# Designing a minibinder against UPF0145 protein VC_A0951

The target is the bacterial UPF0145 protein VC_A0951.

Target sequence: MIVTTTPNIEGKRIVRYCGVIAGEAILGANIFKDLSAGIRDIVGGRSGTYERELEKARAIALEELQQHAVALGANAVVGIDLDYETFGKANGMLMVSVSGTAVVVE

Starting minibinder: SALFFYAFDVTAATSDLDEIRRAAEKLSLRDARRFLRHAKKNLRMSKGNLPAAVRHRKDIVEVMEEVVAKLEAQ

Structure prediction before any mutation:
Amino acid sequence: MIVTTTPNIEGKRIVRYCGVIAGEAILGANIFKDLSAGIRDIVGGRSGTYERELEKARAIALEELQQHAVALGANAVVGIDLDYETFGKANGMLMVSVSGTAVVVE
Amino acid sequence: SALFFYAFDVTAATSDLDEIRRAAEKLSLRDARRFLRHAKKNLRMSKGNLPAAVRHRKDIVEVMEEVVAKLEAQ
């Protein structure tokens, strides 16, 4: 499925607007323990671990978005907006949010 | 078709409501209010999502409203 920030897909025509949908992932204070335990066996270093957790959270949010697009009968999502916010540093939380318009393109 | 999306929500990195509450109670009032604002935005943007996903976002907003109220009382 094509998921894009652009309002259209070059070479394709929007034939149906299916609705606005969202995806999210929220990571709490203990998230690094749980995620790092599962990843630690594959990756040899902790450099960039925070960025990898952000990438996984982003992927989870995008997966939720796409699942809802499929449920609406869409084959693409356009005009996506990705947003993430951090809250408190010592016992921090991270919120990753994505929204977009589910469409059918031909 | 709609039932499959509940299974994927369980596998997300999104913490359960108790984990969100515990982490949010350690935030400053300013950060808890900011979290609540974003949770409300996420709920508004989810109106096209399946009902369970909308309900989950409503539950997060309710938890955060309780946390903010608790912090305001301190």

Every structure and outcome here is a computational prediction, and none has been tested in the lab.

## Helix 2 and its neighbors

Q: What does N42D do in the binder's second helix?

A: It is predicted to be strongly deleterious. N42 hydrogen bonds to target E24 and S97, whereas the variant has no reliable docked position. Aspartate is similar in size, but it probably fails by replacing a hydrogen bond donor with a negative charge beside E24.

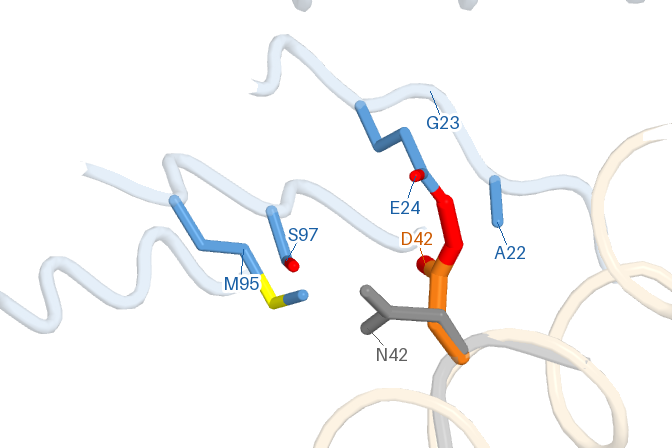
N42D near target E24 and S97, with the old side chain gray, the new one orange and target residues blue. The close-ups each come from a single predicted structure, whose polar contacts are dashed; the text goes by what most predictions agree on, which may be fewer bonds.

Q: How do A23L and R57M fare together?

A: The variant scores far below the starting design and cannot be placed with confidence. A23, in helix 1, rests against target M93, while R57, in helix 3, forms salt bridges with target E24 and E64. Leucine may crowd the first site, and methionine cannot supply the charge at the second. Either could be responsible.

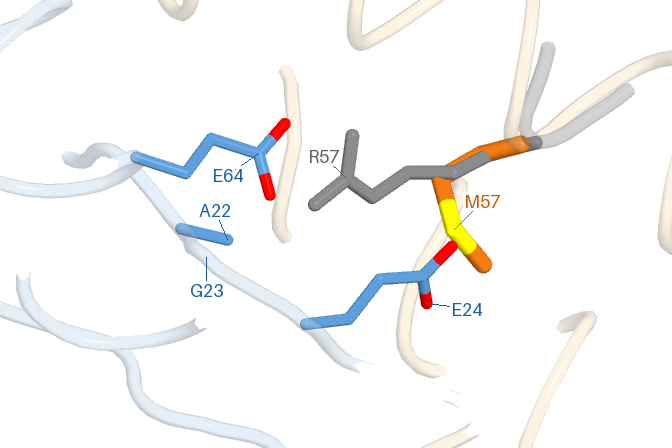
R57M near target E24 and E64, with the variant laid onto the earlier design's pose.

Q: What happens with L27R, in the loop before helix 2?

A: Predicted binding is sharply reduced. The binder's L27 nestles against target F87 and M93, and with arginine no dependable complex emerges. A charged group is likely a poor match for this greasy patch.

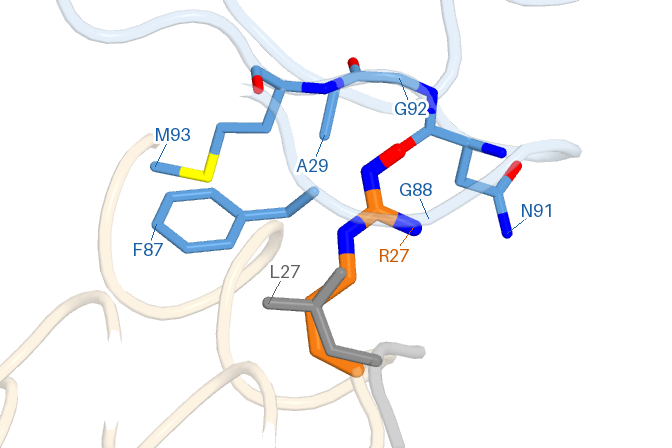
L27R beside target F87 and M93.

## Loops and polar contacts

Q: What is the effect of T14N with D16S?

A: The pair is predicted to be beneficial, and this variant becomes the working design. T14 only grazes target A25 and I26, but N14 hydrogen bonds to the backbone of I26. Position 16 makes no lasting contact either way.

Nearby, binder S15 gains hydrogen bonds to the backbone of target I26 and G28, and A13 meets target I60, although binder N49 loses a nonpolar contact with target A22. A better grip on the target's exposed backbone plausibly explains the gain, but neither substitution is tested alone.

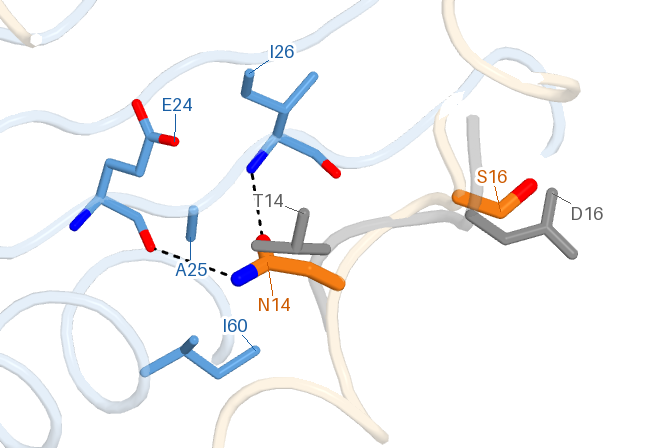
T14N and D16S, with target A25, I26 and I60.

Q: How does helix 2 respond to H38Y and N42L?

A: This variant scores far below the working design, with no trustworthy binding mode. H38 hydrogen bonds to target D83 and lies against E85, F87 and M95. Tyrosine may be too large there, and leucine cannot make N42's hydrogen bonds to target E24 and S97. The blame cannot be divided, though both replacements tried for N42 remove its donor group.

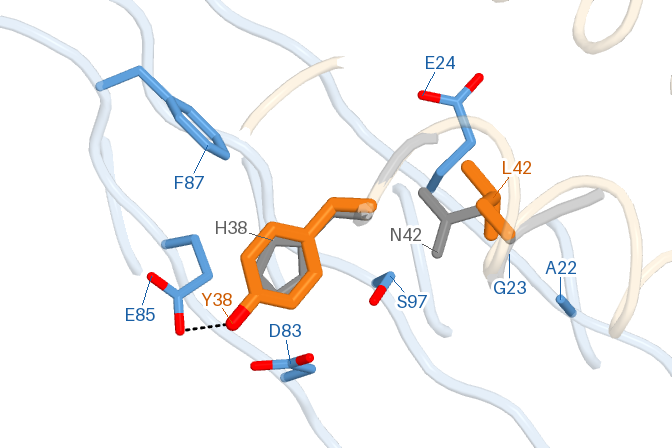
H38Y and N42L among target E24, D83, E85, F87 and S97.

Q: What does G48N do in the loop after helix 2?

A: Predicted binding is improved, and N48 joins the working design. Glycine makes a backbone hydrogen bond to target V20. Asparagine also bonds to that backbone and adds side-chain contact with the valine, which probably accounts for the benefit.

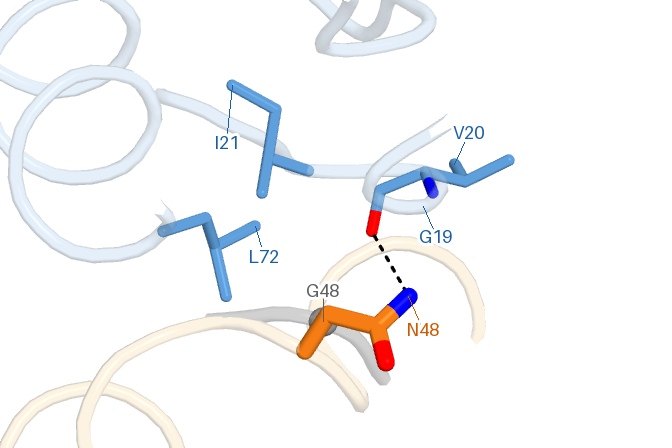
G48N beside target V20.

Q: What comes of pairing A13G with S15L?

A: The variant scores far above the working design and replaces it. L15 keeps the main-chain hydrogen bond to target I26, trading serine's other hydrogen bonds for nonpolar contact with target L27, G28 and M93. Position 13 stays at the fringe of the interface.

The pose also shifts. Binder A7 now pairs its backbone with target F32, and F8 settles against target I31 and Y50, as an N-terminal strand lies along the target. Some contacts go: binder L27 with target M93, D31 with target G88, and H38 with target F87. Leucine may anchor the loop while glycine lets it turn, but their contributions are not separated.

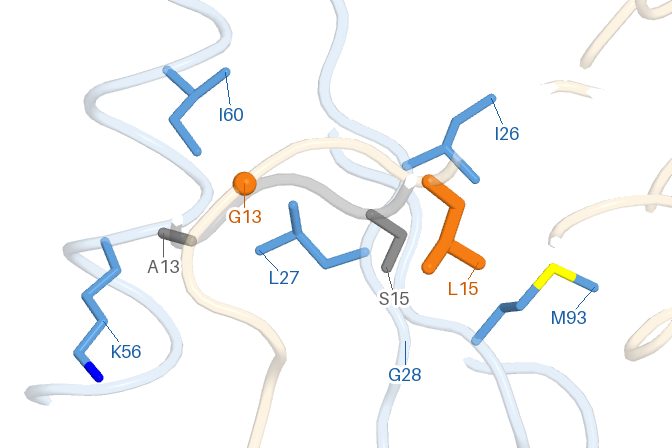
S15L and A13G near target I26, L27, G28, I60 and M93.

## The helical face

Q: How do L27I and R57Y perform?

A: Together they are predicted to be strongly deleterious, leaving the docking uncertain. Isoleucine branches closer to the backbone than leucine and may fit differently against target F87. Tyrosine cannot reproduce R57's salt bridges to target E24 and E64. Lost charge is a theme shared with R57M, though both come with a second substitution.

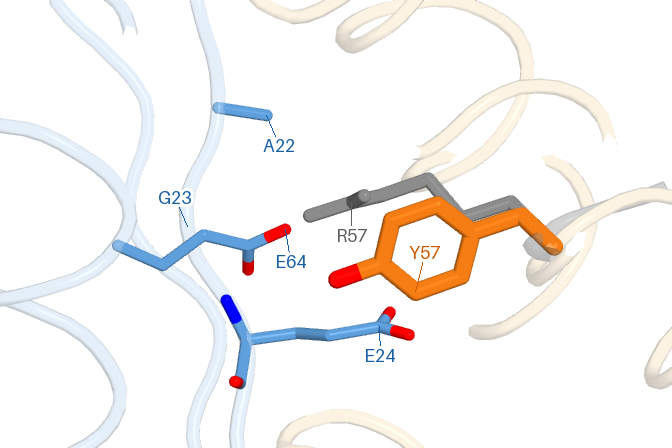
R57Y near target E24 and E64, with the variant laid onto the earlier design's pose.

Q: What about F35I with A39L?

A: Predicted binding is greatly reduced. F35 spans a hydrophobic patch of target I26, F87, M93 and M95, of which isoleucine reaches only F87. L39 makes firmer contact with M95 than alanine does, but the pose moves, and binder A7 and F8 lose their hold on target F32, I31 and Y50. A few gains elsewhere do not compensate. The broad aromatic ring may be hard to replace, or L39 may disturb the fit.

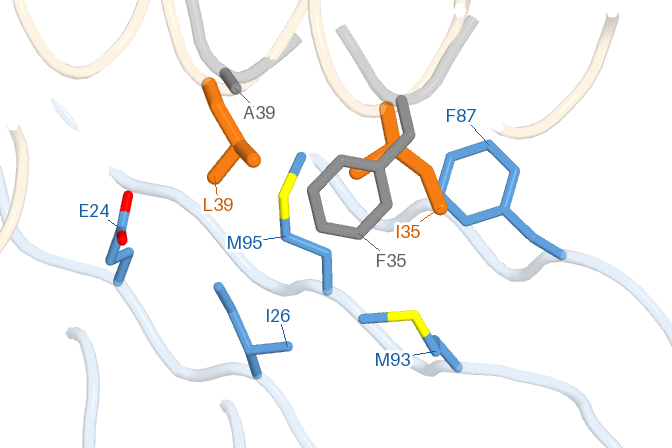
F35I and A39L against target I26, F87, M93 and M95.

Q: What does A53R do in helix 3?

A: It scores below the working design. Alanine merely brushes target E64 and H68, whereas arginine forms a salt bridge with E64 and leans on H68. Yet the pose shifts, and the same A7 and F8 contacts disappear. The long side chain seems to win local contacts at the expense of the distant strand.

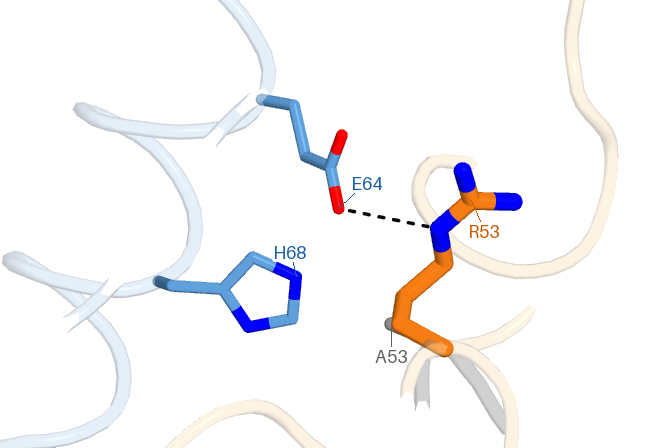
A53R beside target E64 and H68.

Q: And F5D combined with A53Y?

A: The combination is predicted to be deleterious. Y53 hydrogen bonds to the backbone of target E24 and presses against E64 and H68. However, D5 loses F5's backbone bond to target D34, and the A7 and F8 contacts again vanish as the binder moves. Bulk at 53, charge repulsion between D5 and target D34, or both could be the cause.

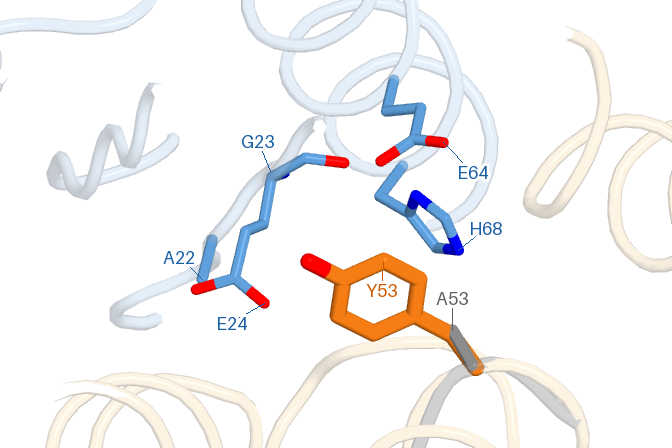
A53Y near target E24, E64 and H68.

## The N-terminal segment and interface edges

Q: What changes with L3I and Y6F?

A: Predicted binding is essentially unchanged, so the working design stays. Position 3 only skims the target with either side chain. Y6 has slight contact with target F32, while F6 lies against target Y50, but that new contact brings no evident gain.

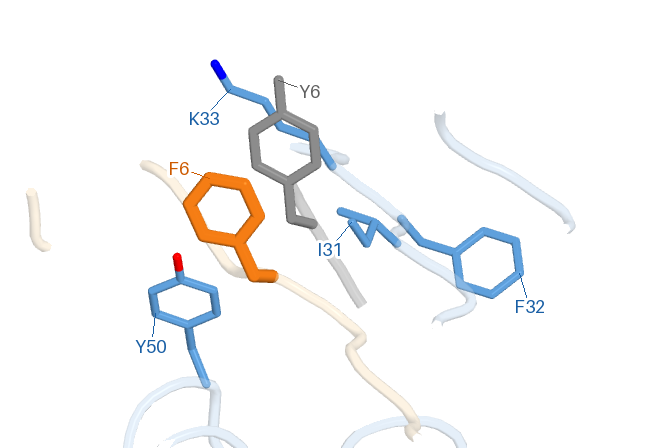
Y6F near target F32 and Y50.

Q: How does G13N fare?

A: It is predicted to be neutral and is not kept. Glycine has only glancing contact with target I26, L27 and I60, and asparagine with L27. Glycine therefore seems not to be essential to this loop.

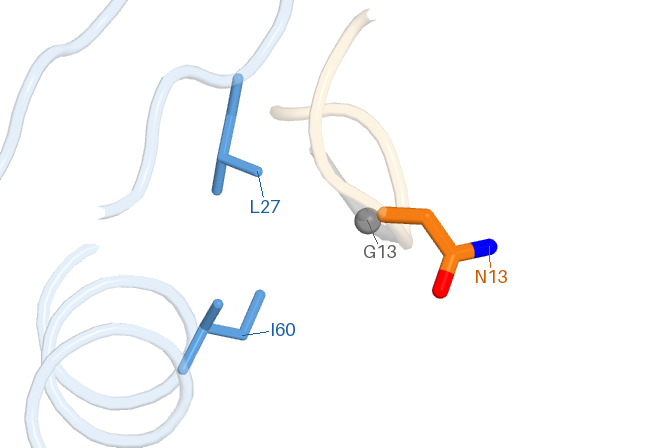
G13N near target L27 and I60.

Q: What do A2V and A53S do?

A: The variant scores about level with the working design, which is retained. V2 has no persistent contact, where alanine just reaches target I39. S53 adds hydrogen bonds to target E64 and H68, and the strand contacts survive. Alongside arginine and tyrosine, this suggests that position 53 accommodates small side chains best.

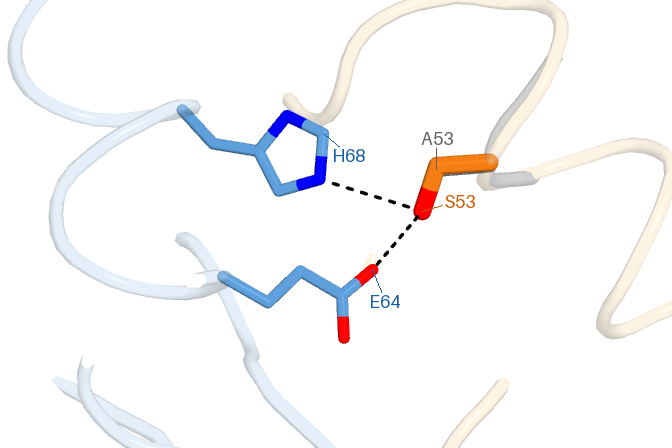
A53S beside target E64 and H68.

Q: What is the result of F8I with L15V?

A: Predicted binding is reduced. F8 sits in a pocket lined by target A29, I31, Y50, E53, L54, T86 and L94, but I8 ends up elsewhere, just grazing target Q67. V15 touches target I26 and L27 but loses G28, M93 and the backbone bond to I26. The strand pairing of binder A7 and D9 with target F32 and N30 also breaks. Both smaller side chains may be weaker anchors, though their effects are confounded.

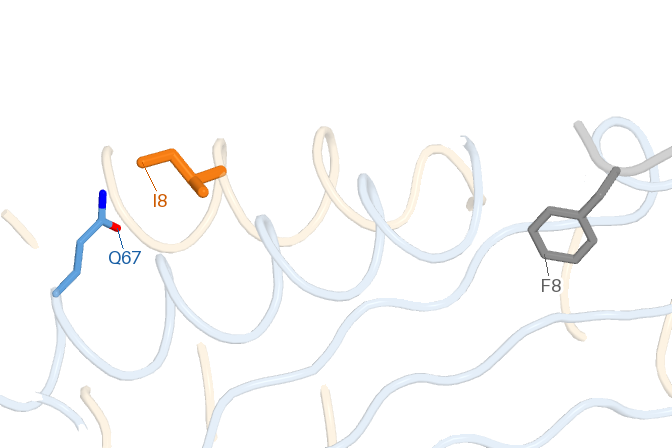
F8I with target Q67, showing the old binder laid onto the new pose.

Q: How do G13M and R34W work out?

A: They are predicted to be deleterious as a pair. M13 remains peripheral. R34 makes a salt bridge with target E85, hydrogen bonds to the backbone of T86 and contacts F87. Tryptophan still touches F87 and hydrogen bonds to E85, but loses the charge pairing and the T86 bond. The pose shifts, again shedding the A7 and F8 contacts. R34W is the likelier culprit, though this variant cannot establish that.

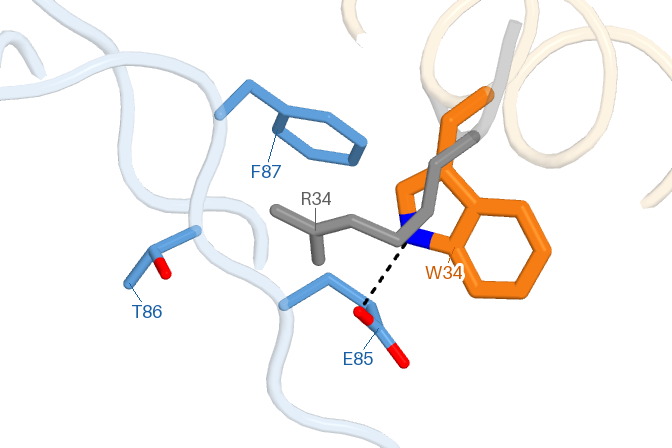
R34W beside target E85, T86 and F87.

## What this target wants from a binder

The best design carries A13G, T14N, S15L, D16S and G48N. It scores far above the start, and its interface is predicted with confidence.

Final sequence: SALFFYAFDVTAGNLSLDEIRRAAEKLSLRDARRFLRHAKKNLRMSKNNLPAAVRHRKDIVEVMEEVVAKLEAQ

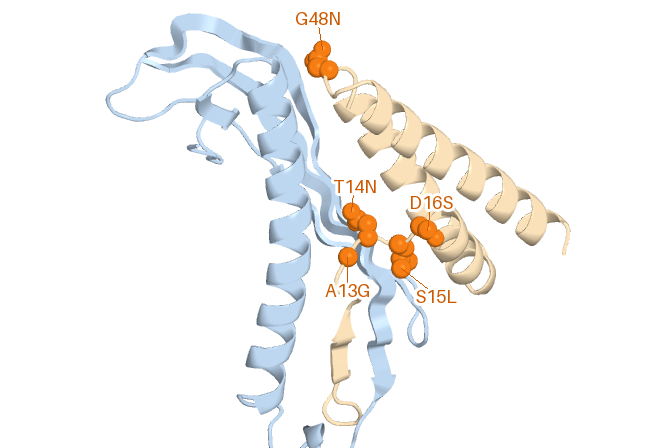
The final complex, with the target pale blue, the binder pale orange and side chains that differ from the start as orange spheres.

The predictions favor a binder that pairs with the target's exposed backbone from I26 to D34. Binder A7, D9 and T11 provide main-chain bonds, N14 adds a polar contact, aromatic F8 fills the pocket by target Y50, and L15 covers target L27 and M93.

On the helical face, they favor hydrophobic L27 and aromatic F35 at the patch around target F87. Acidic target residues are best met by positive charges or hydrogen bond donors: R34 at E85, H38 at D83, N42 at E24, and R57 at E24 and E64. Of these, only N42 is tested alone. Asparagine at 48 suits target V20, while positions 2, 3, 6 and 13 appear tolerant of modest changes.

The models argue against negative charge at 42, arginine at 27 and bulk at 53. They also disfavor local gains that displace the N-terminal strand, since every variant that loses the A7 and F8 contacts scores below the working design.